Interviewer: The target is a bacterial NifU-like protein: MFDDLRDLYQEVILDHGRKPRNFRRLEDADRHARGDNPLCGDRMELWVKLDGDGHIADAAFQGKGCAISMASASLMTETVRGKSAAEAKELGTKFRELAMTGTCPDCGADLAEEMERLQVLGGVAEYPSRVKCATLAWHTLNAALEGAKEASSE

The starting design is an 89-residue minibinder: SVEEANARDMALWLAAKREIQRLFPILFRITDQIFANQKAQDATSSRRLRAAYEARIKRLERRWDRLLRRLRRVRARRMRYQAAIAARQ

Computed backbone of the complex, before any changes:
């Protein structure tokens, strides 16, 4: 049995960590929040633009952190485009479980394609100190969607 | 024999996999070092220190690029062994 999926996932993480997507400020954002991980000094700002139906029309971020936190934010901003706030919150819940346990909590139903994309980060479960790096972006997104200004990956 | 050819290619595939597994931690460490040096560079107004951080970042970026190219060459070789085994099935 050839099992090289982990190696492919690691290359995706390297790419998104080194060359993050949506790495820019949004001047006309509807939502904004800051997030920080005080243990490793990761920090980010997230801007979200909503369309008339309340779906995420654009998501962008800036920040400084480890490769995992940068890759997570990059993948998050790509994954939540077009999603409702409820869908984005559901993805954040599923992602937190993936990061903590290493298993995809996908049941082949709604958002399965999104979770398959995020599965590249499932390996952080083997490194508990990196779980907070991976989840920071999603905590920051949740804060932004709820109108809070700050989040922490505690 | 087919069995002997597949065993040989599997051994080469495993060796390539081990090399890729060795390279990934190095690439992640360099990525973190680049970010740490960028953070330190942003924290100082000293022109001399900023130039020193910039030079270090550029050296790290060149090493990162070289190692990523090596990783991709090894992966391509591993895929050829995998395809050869699959073709004999």
């Amino acid at each position: 049995m050839f099992d090289d999926l982990r190696d492919l996932y690691q290359e995706v993480i390297l790419d998104h960590g080194r060359k993050p997507r949506n790495f820019r400020r949004l001047e006309d954002a509807d939502r904004h929040a800051r997030g920080d991980n005080p243990l490793c000094g990761d920090r980010m700002e997230l801007w979200v633009k909503l369309d008339g139906d309340g779906h995420i029309a654009d998501a962008a971020f800036q920040g400084k952190g480890c490769a995992i936190s940068m890759a997570s934010a990059s993948l998050m901003t790509e994954t939540v485009r077009g999603k409702s706030a409820a869908e984005a919150k559901e993805l954040g819940t599923k992602f937190r479980e993936l990061a903590m346990t290493g298993t995809c909590p996908d049941c082949g139903a709604d958002l399965a394609e999104e979770m398959e994309r995020l599965q590249v980060l499932g390996g952080v479960a083997e490194y508990p100190s990196r779980v907070k790096c991976a989840t920071l972006a999603w905590h920051t997104l949740n804060a932004a969607l709820e109108g809070a200004k700050e989040a922490s990956s505690e | 024999s087919v069995e002997e050819a597949n065993a040989r290619d599997m051994a080469l595939w495993l060796a390539a996999k081990r090399e890729i597994q060795r390279l990934f931690p190095i690439l992640f460490r360099i990525t973190d070092q680049i970010f740490a040096n960028q953070k330190a560079q942003d924290a100082t107004s000293s022109r001399r220190l900023r130039a020193a951080y910039e030079a270090r970042i550029k050296r790290l970026e060149r090493r990162w690029d070289r190692l990523l190219r090596r990783l991709r060459r090894v992966r391509a070789r591993r895929m050829r062994y995998q395809a050869a085994i699959a073709a004999r099935q």

Where do they meet?

Designer: Two binder helices lie along the target's Asp7 to Arg18 helix, where acidic residues flank Leu14. One end of the interface covers target Phe2, and the other reaches target Lys64 through Ala67. All structures and binding effects here are computed, not measured. Each candidate is ranked against the template, the best design so far.

Interviewer: What does binder leucine 27 to tryptophan do in the first helix?

Designer: The predicted effect is strongly negative. Leucine rests against target Leu14, whereas the candidate has no reliable bound arrangement. The bulky rings probably don't fit.

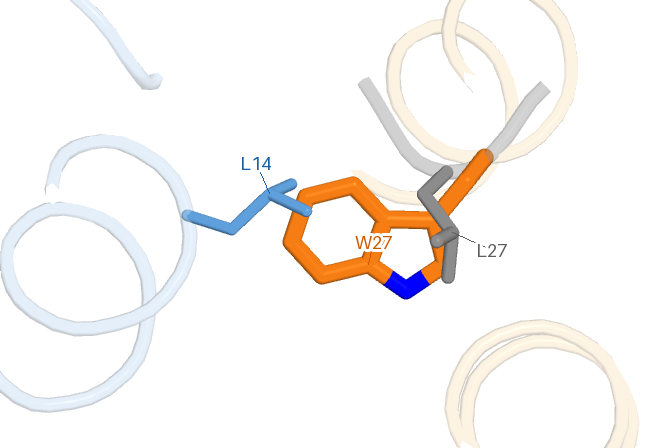
Leucine 27 (gray) to tryptophan (orange), overlaid on the template's pose, with target Leu14 in blue. Dashes in these pictures mark polar contacts in a single prediction; the text goes by what most predictions agree on, which may be fewer bonds.

Interviewer: And arginine 72 to alanine, in the second helix?

Designer: Its predicted effect is negative. Arginine forms a salt bridge with target Glu11, which alanine cannot. Losing that charge may be the cause, though the candidate's placement is uncertain.

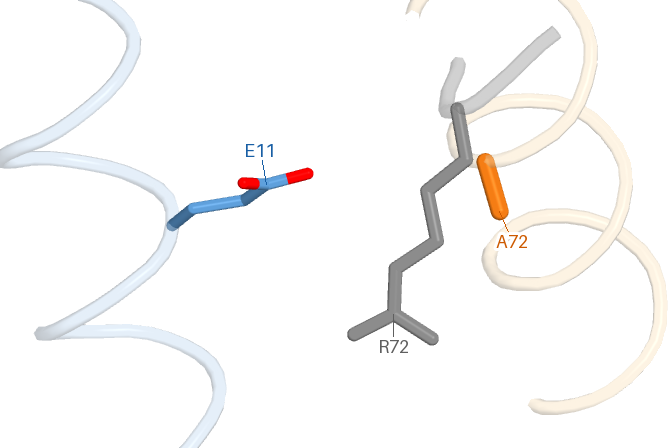
Arginine 72 to alanine, beside target Glu11.

Interviewer: What about phenylalanine 24 to isoleucine, in the first helix?

Designer: The predicted effect is strongly positive, and this becomes the template. Phenylalanine touches target Asp7, Gln10, Glu11 and Leu14, while isoleucine keeps Asp7 and Gln10. Elsewhere, binder Leu71 reaches target Glu11, and binder Phe35 trades target Ala67 for Lys64. A smaller side chain may let the helices settle better.

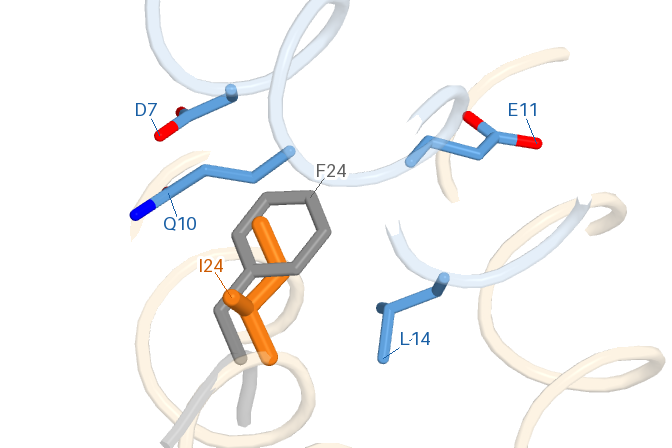
Phenylalanine 24 to isoleucine, with target Asp7, Gln10, Glu11 and Leu14.

Interviewer: Further along that helix, how does threonine 31 to histidine fare?

Designer: It has a large positive predicted effect and is carried forward. Threonine touches target Arg18 and Ala67. Histidine keeps both, adds Gly17 and Cys66, and hydrogen-bonds to the target backbone at Gly65 and Ala67. Its ring seems to fill the space between helix and loop while satisfying polar backbone groups.

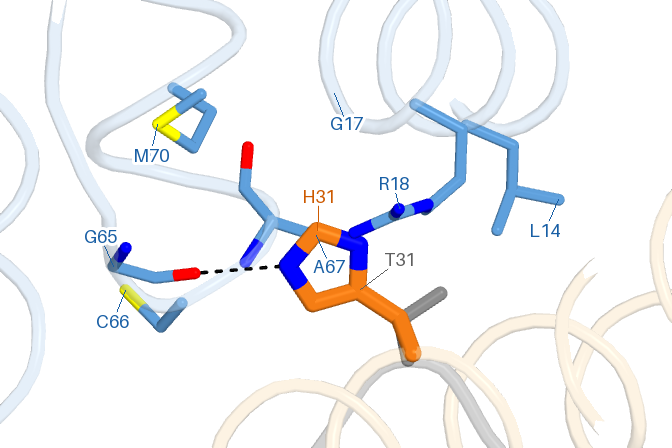
Threonine 31 to histidine, among target Gly17, Arg18, Gly65, Cys66 and Ala67.

Interviewer: Suppose histidine 31 to glutamine comes with aspartate 65 to tryptophan.

Designer: Together they are strongly negative in the prediction, leaving no dependable model of the complex. The histidine ring is gone, as is the second-helix charge that pairs with target Lys19. Either replacement could be responsible.

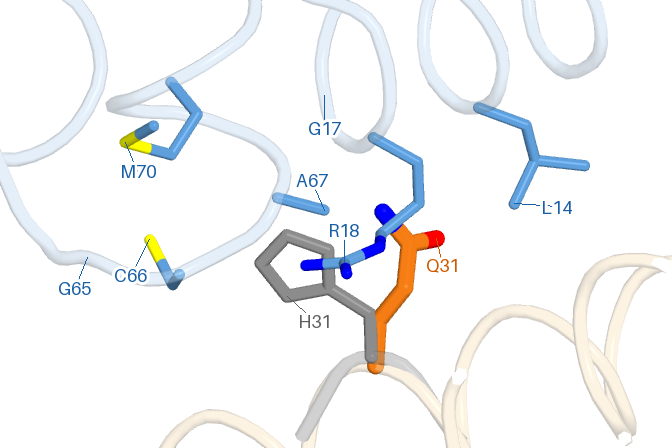
Histidine 31 to glutamine, near target Gly17, Arg18, Gly65 and Ala67.

Interviewer: What of glutamine 38 to glutamate, late in the first helix?

Designer: The predicted effect is neutral, so the template stands. Both side chains lie against target Lys64, and the added charge yields no salt bridge.

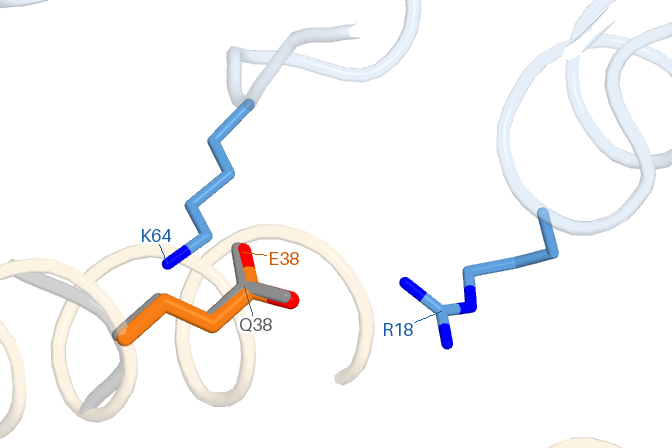
Glutamine 38 to glutamate, with target Arg18 and Lys64.

Interviewer: And glutamine 38 to glutamate together with lysine 39 to glutamine?

Designer: Again the prediction is neutral. Position 38 still meets target Lys64. Binder Lys39 only grazes target Cys40, and glutamine brushes Cys40 and Gly41, suggesting a peripheral position.

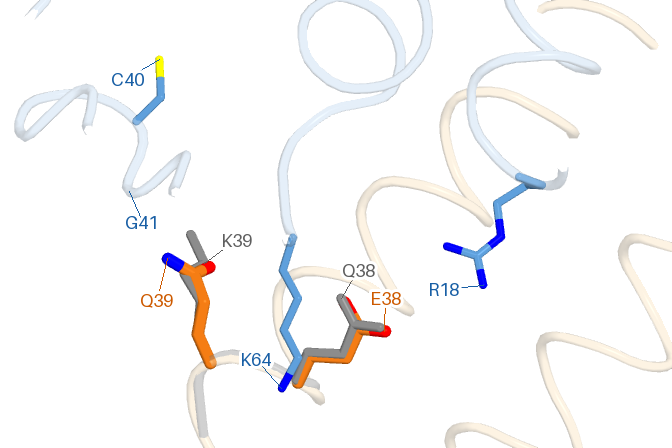
Glutamine 38 to glutamate and lysine 39 to glutamine, near target Cys40, Gly41 and Lys64.

Interviewer: How about isoleucine 24 to tyrosine?

Designer: That has a negative predicted effect. In this template, isoleucine touches target Asp7, Gln10 and Leu14. Tyrosine adds Glu11 and a hydrogen bond to the Asp7 backbone, but binder Gln21 loses its own bond to Asp7. Both aromatic residues rank below isoleucine here, which suggests their bulk outweighs the extra contacts.

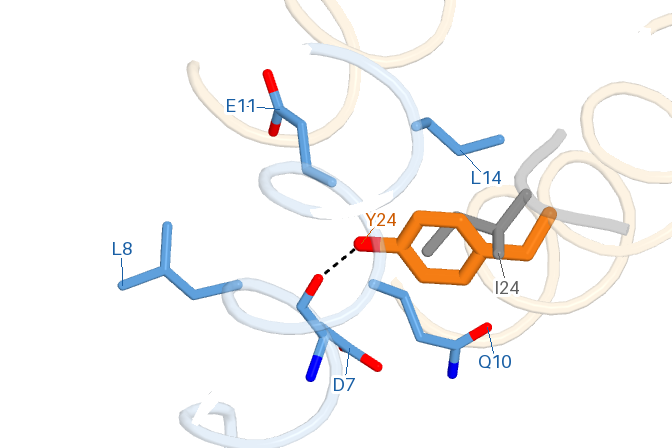
Isoleucine 24 to tyrosine, with target Asp7, Gln10, Glu11 and Leu14.

Interviewer: In the second helix, what does leucine 71 to lysine do?

Designer: The prediction is negative. Lysine keeps leucine's contact with target Glu11 and adds a salt bridge to it, as does binder Arg72. However, binder Gln21 loses its hydrogen bond to target Asp7, and binder Ile24 parts from target Leu14. The new charge pairs apparently don't compensate.

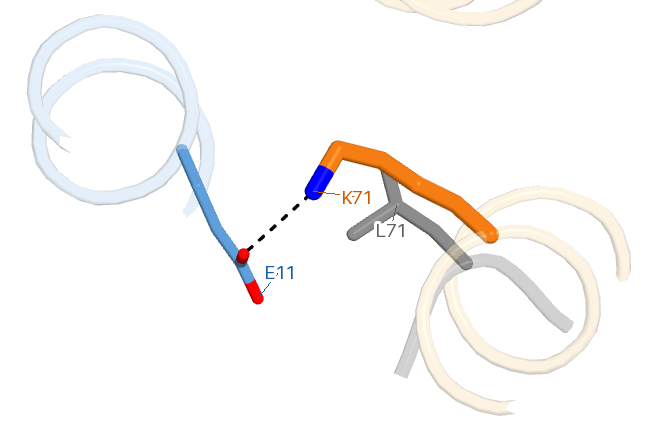
Leucine 71 to lysine, beside target Glu11.

Interviewer: Take histidine 31 to glutamate with phenylalanine 35 to tyrosine.

Designer: The predicted effect is strongly negative, and the binder cannot be placed with confidence. In the template, both residues meet target Gly65 and Cys66, with Phe35 also covering Gly41 and Lys64. Losing histidine is a plausible cause, but the tyrosine may contribute.

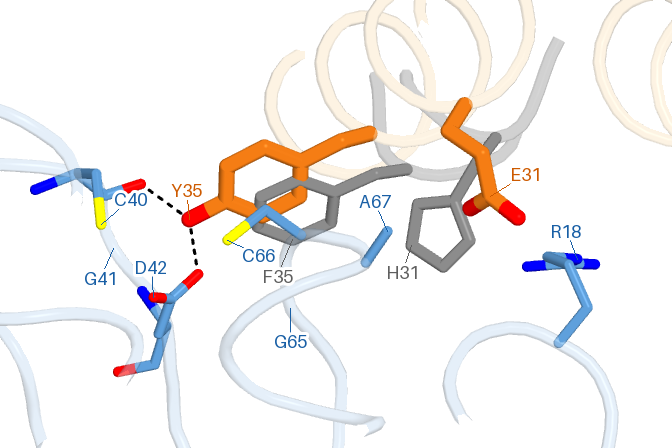
Histidine 31 to glutamate and phenylalanine 35 to tyrosine, near target Arg18, Gly41, Gly65 and Cys66.

Interviewer: What happens with lysine 17 to arginine, in the first helix?

Designer: It comes out neutral in the prediction. Lysine skims target Asp4 and Asp7, and arginine finds no lasting partner. Binder Arg72 and Arg78 gain salt bridges while Gln21 loses its hydrogen bond, changes that may cancel.

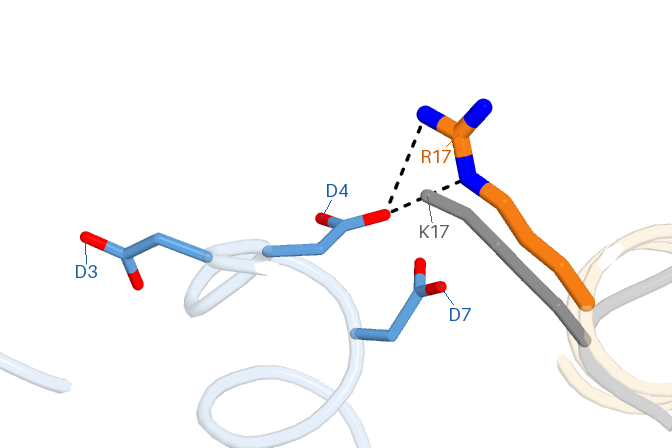
Lysine 17 to arginine, with target Asp3, Asp4 and Asp7.

Interviewer: And lysine 39 to leucine?

Designer: No appreciable effect is predicted. A glancing contact with target Cys40 gives way to one with Gly41, so leucine seems to find little surface to bury.

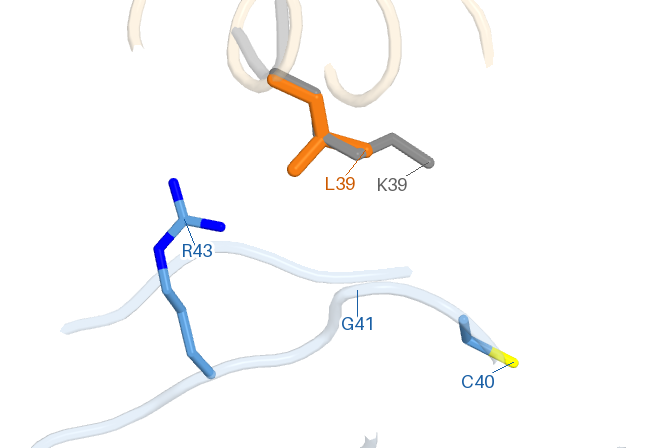
Lysine 39 to leucine, near target Cys40, Gly41 and Arg43.

Interviewer: How does phenylalanine 35 to leucine compare?

Designer: Its predicted effect is neutral, and phenylalanine stays. Leucine holds on to target Lys64 and Gly65 while giving up Gly41 and Cys66, so the aromatic ring appears dispensable.

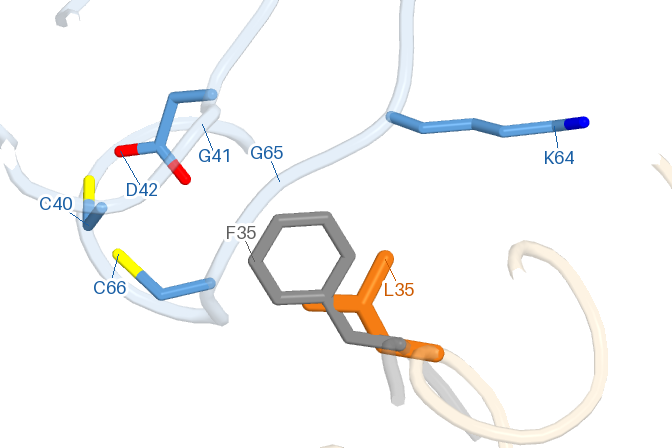
Phenylalanine 35 to leucine, with target Gly41, Lys64, Gly65 and Cys66.

Interviewer: What about leucine 68 to phenylalanine with arginine 78 to leucine, both in the second helix?

Designer: The pair's predicted effect is positive, and both enter the template. Leu68 hardly reaches target Asp15, whereas the larger phenylalanine rests against it. Position 78 only brushes target Asp4, before and after. Binder Lys17 gains a hydrogen bond to the target's Asp3 backbone and a salt bridge with Asp7. Binder Arg75 pairs with target Asp4, while binder Arg72 loses a bridge to target Asp15. Better packing may help, but neither replacement can be credited alone.

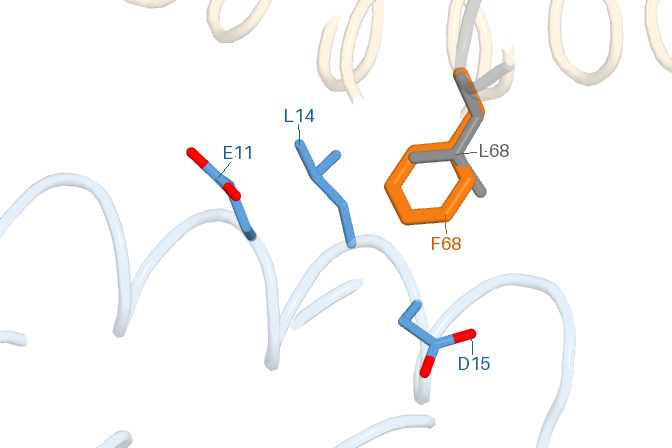
Leucine 68 to phenylalanine, with target Glu11, Leu14 and Asp15.

Interviewer: And lysine 39 to glutamine by itself?

Designer: The predicted effect is neutral, so lysine remains. Its faint contact with target Cys40 becomes a similarly light touch on Cys40 and Gly41.

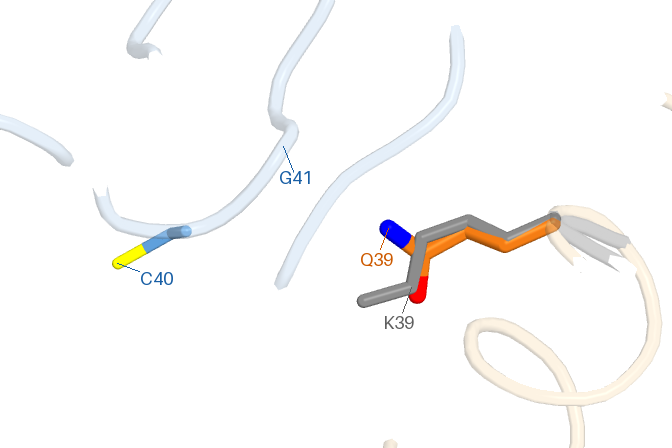
Lysine 39 to glutamine, beside target Cys40 and Gly41.

Interviewer: Which design ranks highest overall?

Designer: The one carrying Ile24, His31, Phe68 and Leu78. It ranks far above the start and has a confidently predicted interface: SVEEANARDMALWLAAKREIQRLIPILFRIHDQIFANQKAQDATSSRRLRAAYEARIKRLERRWDRLFRRLRRVRARLMRYQAAIAARQ

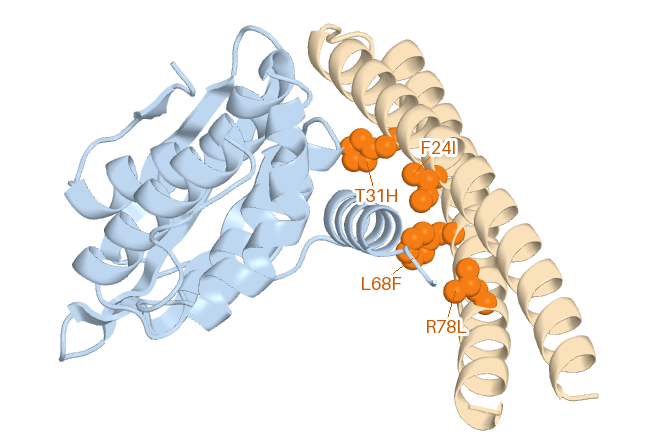
The final complex, with the target pale blue, the binder pale orange and side chains that differ from the start as orange spheres.

Interviewer: So what does this target want from a binder?

Designer: The predictions favor compact hydrophobic residues at binder positions 24 and 27, against the target helix around Leu14, and histidine at 31, bonding to the backbone of target Gly65 and Ala67. Phenylalanine or leucine serves at binder position 35, and Phe68 and Leu78 are favored as a pair. Positions 38 and 39 tolerate the replacements tried.

Around that core, the modelled binder covers target Phe2 with Met10, Trp13 and Ile85, and meets the acidic patch with Lys17 and Arg75. Binder Asp42, Glu61 and Asp65 pair with target Lys64, Arg18 and Lys19, respectively.

In the binder, the predictions disfavor aromatic bulk at 24, tryptophan at 27, lysine at 71 and, at least in the starting design, alanine at 72. Both candidates that give up His31 also fall far behind, though each carries a second replacement. An added salt bridge or hydrogen bond is not enough to earn a higher rank, and seems most useful when the surrounding fit survives.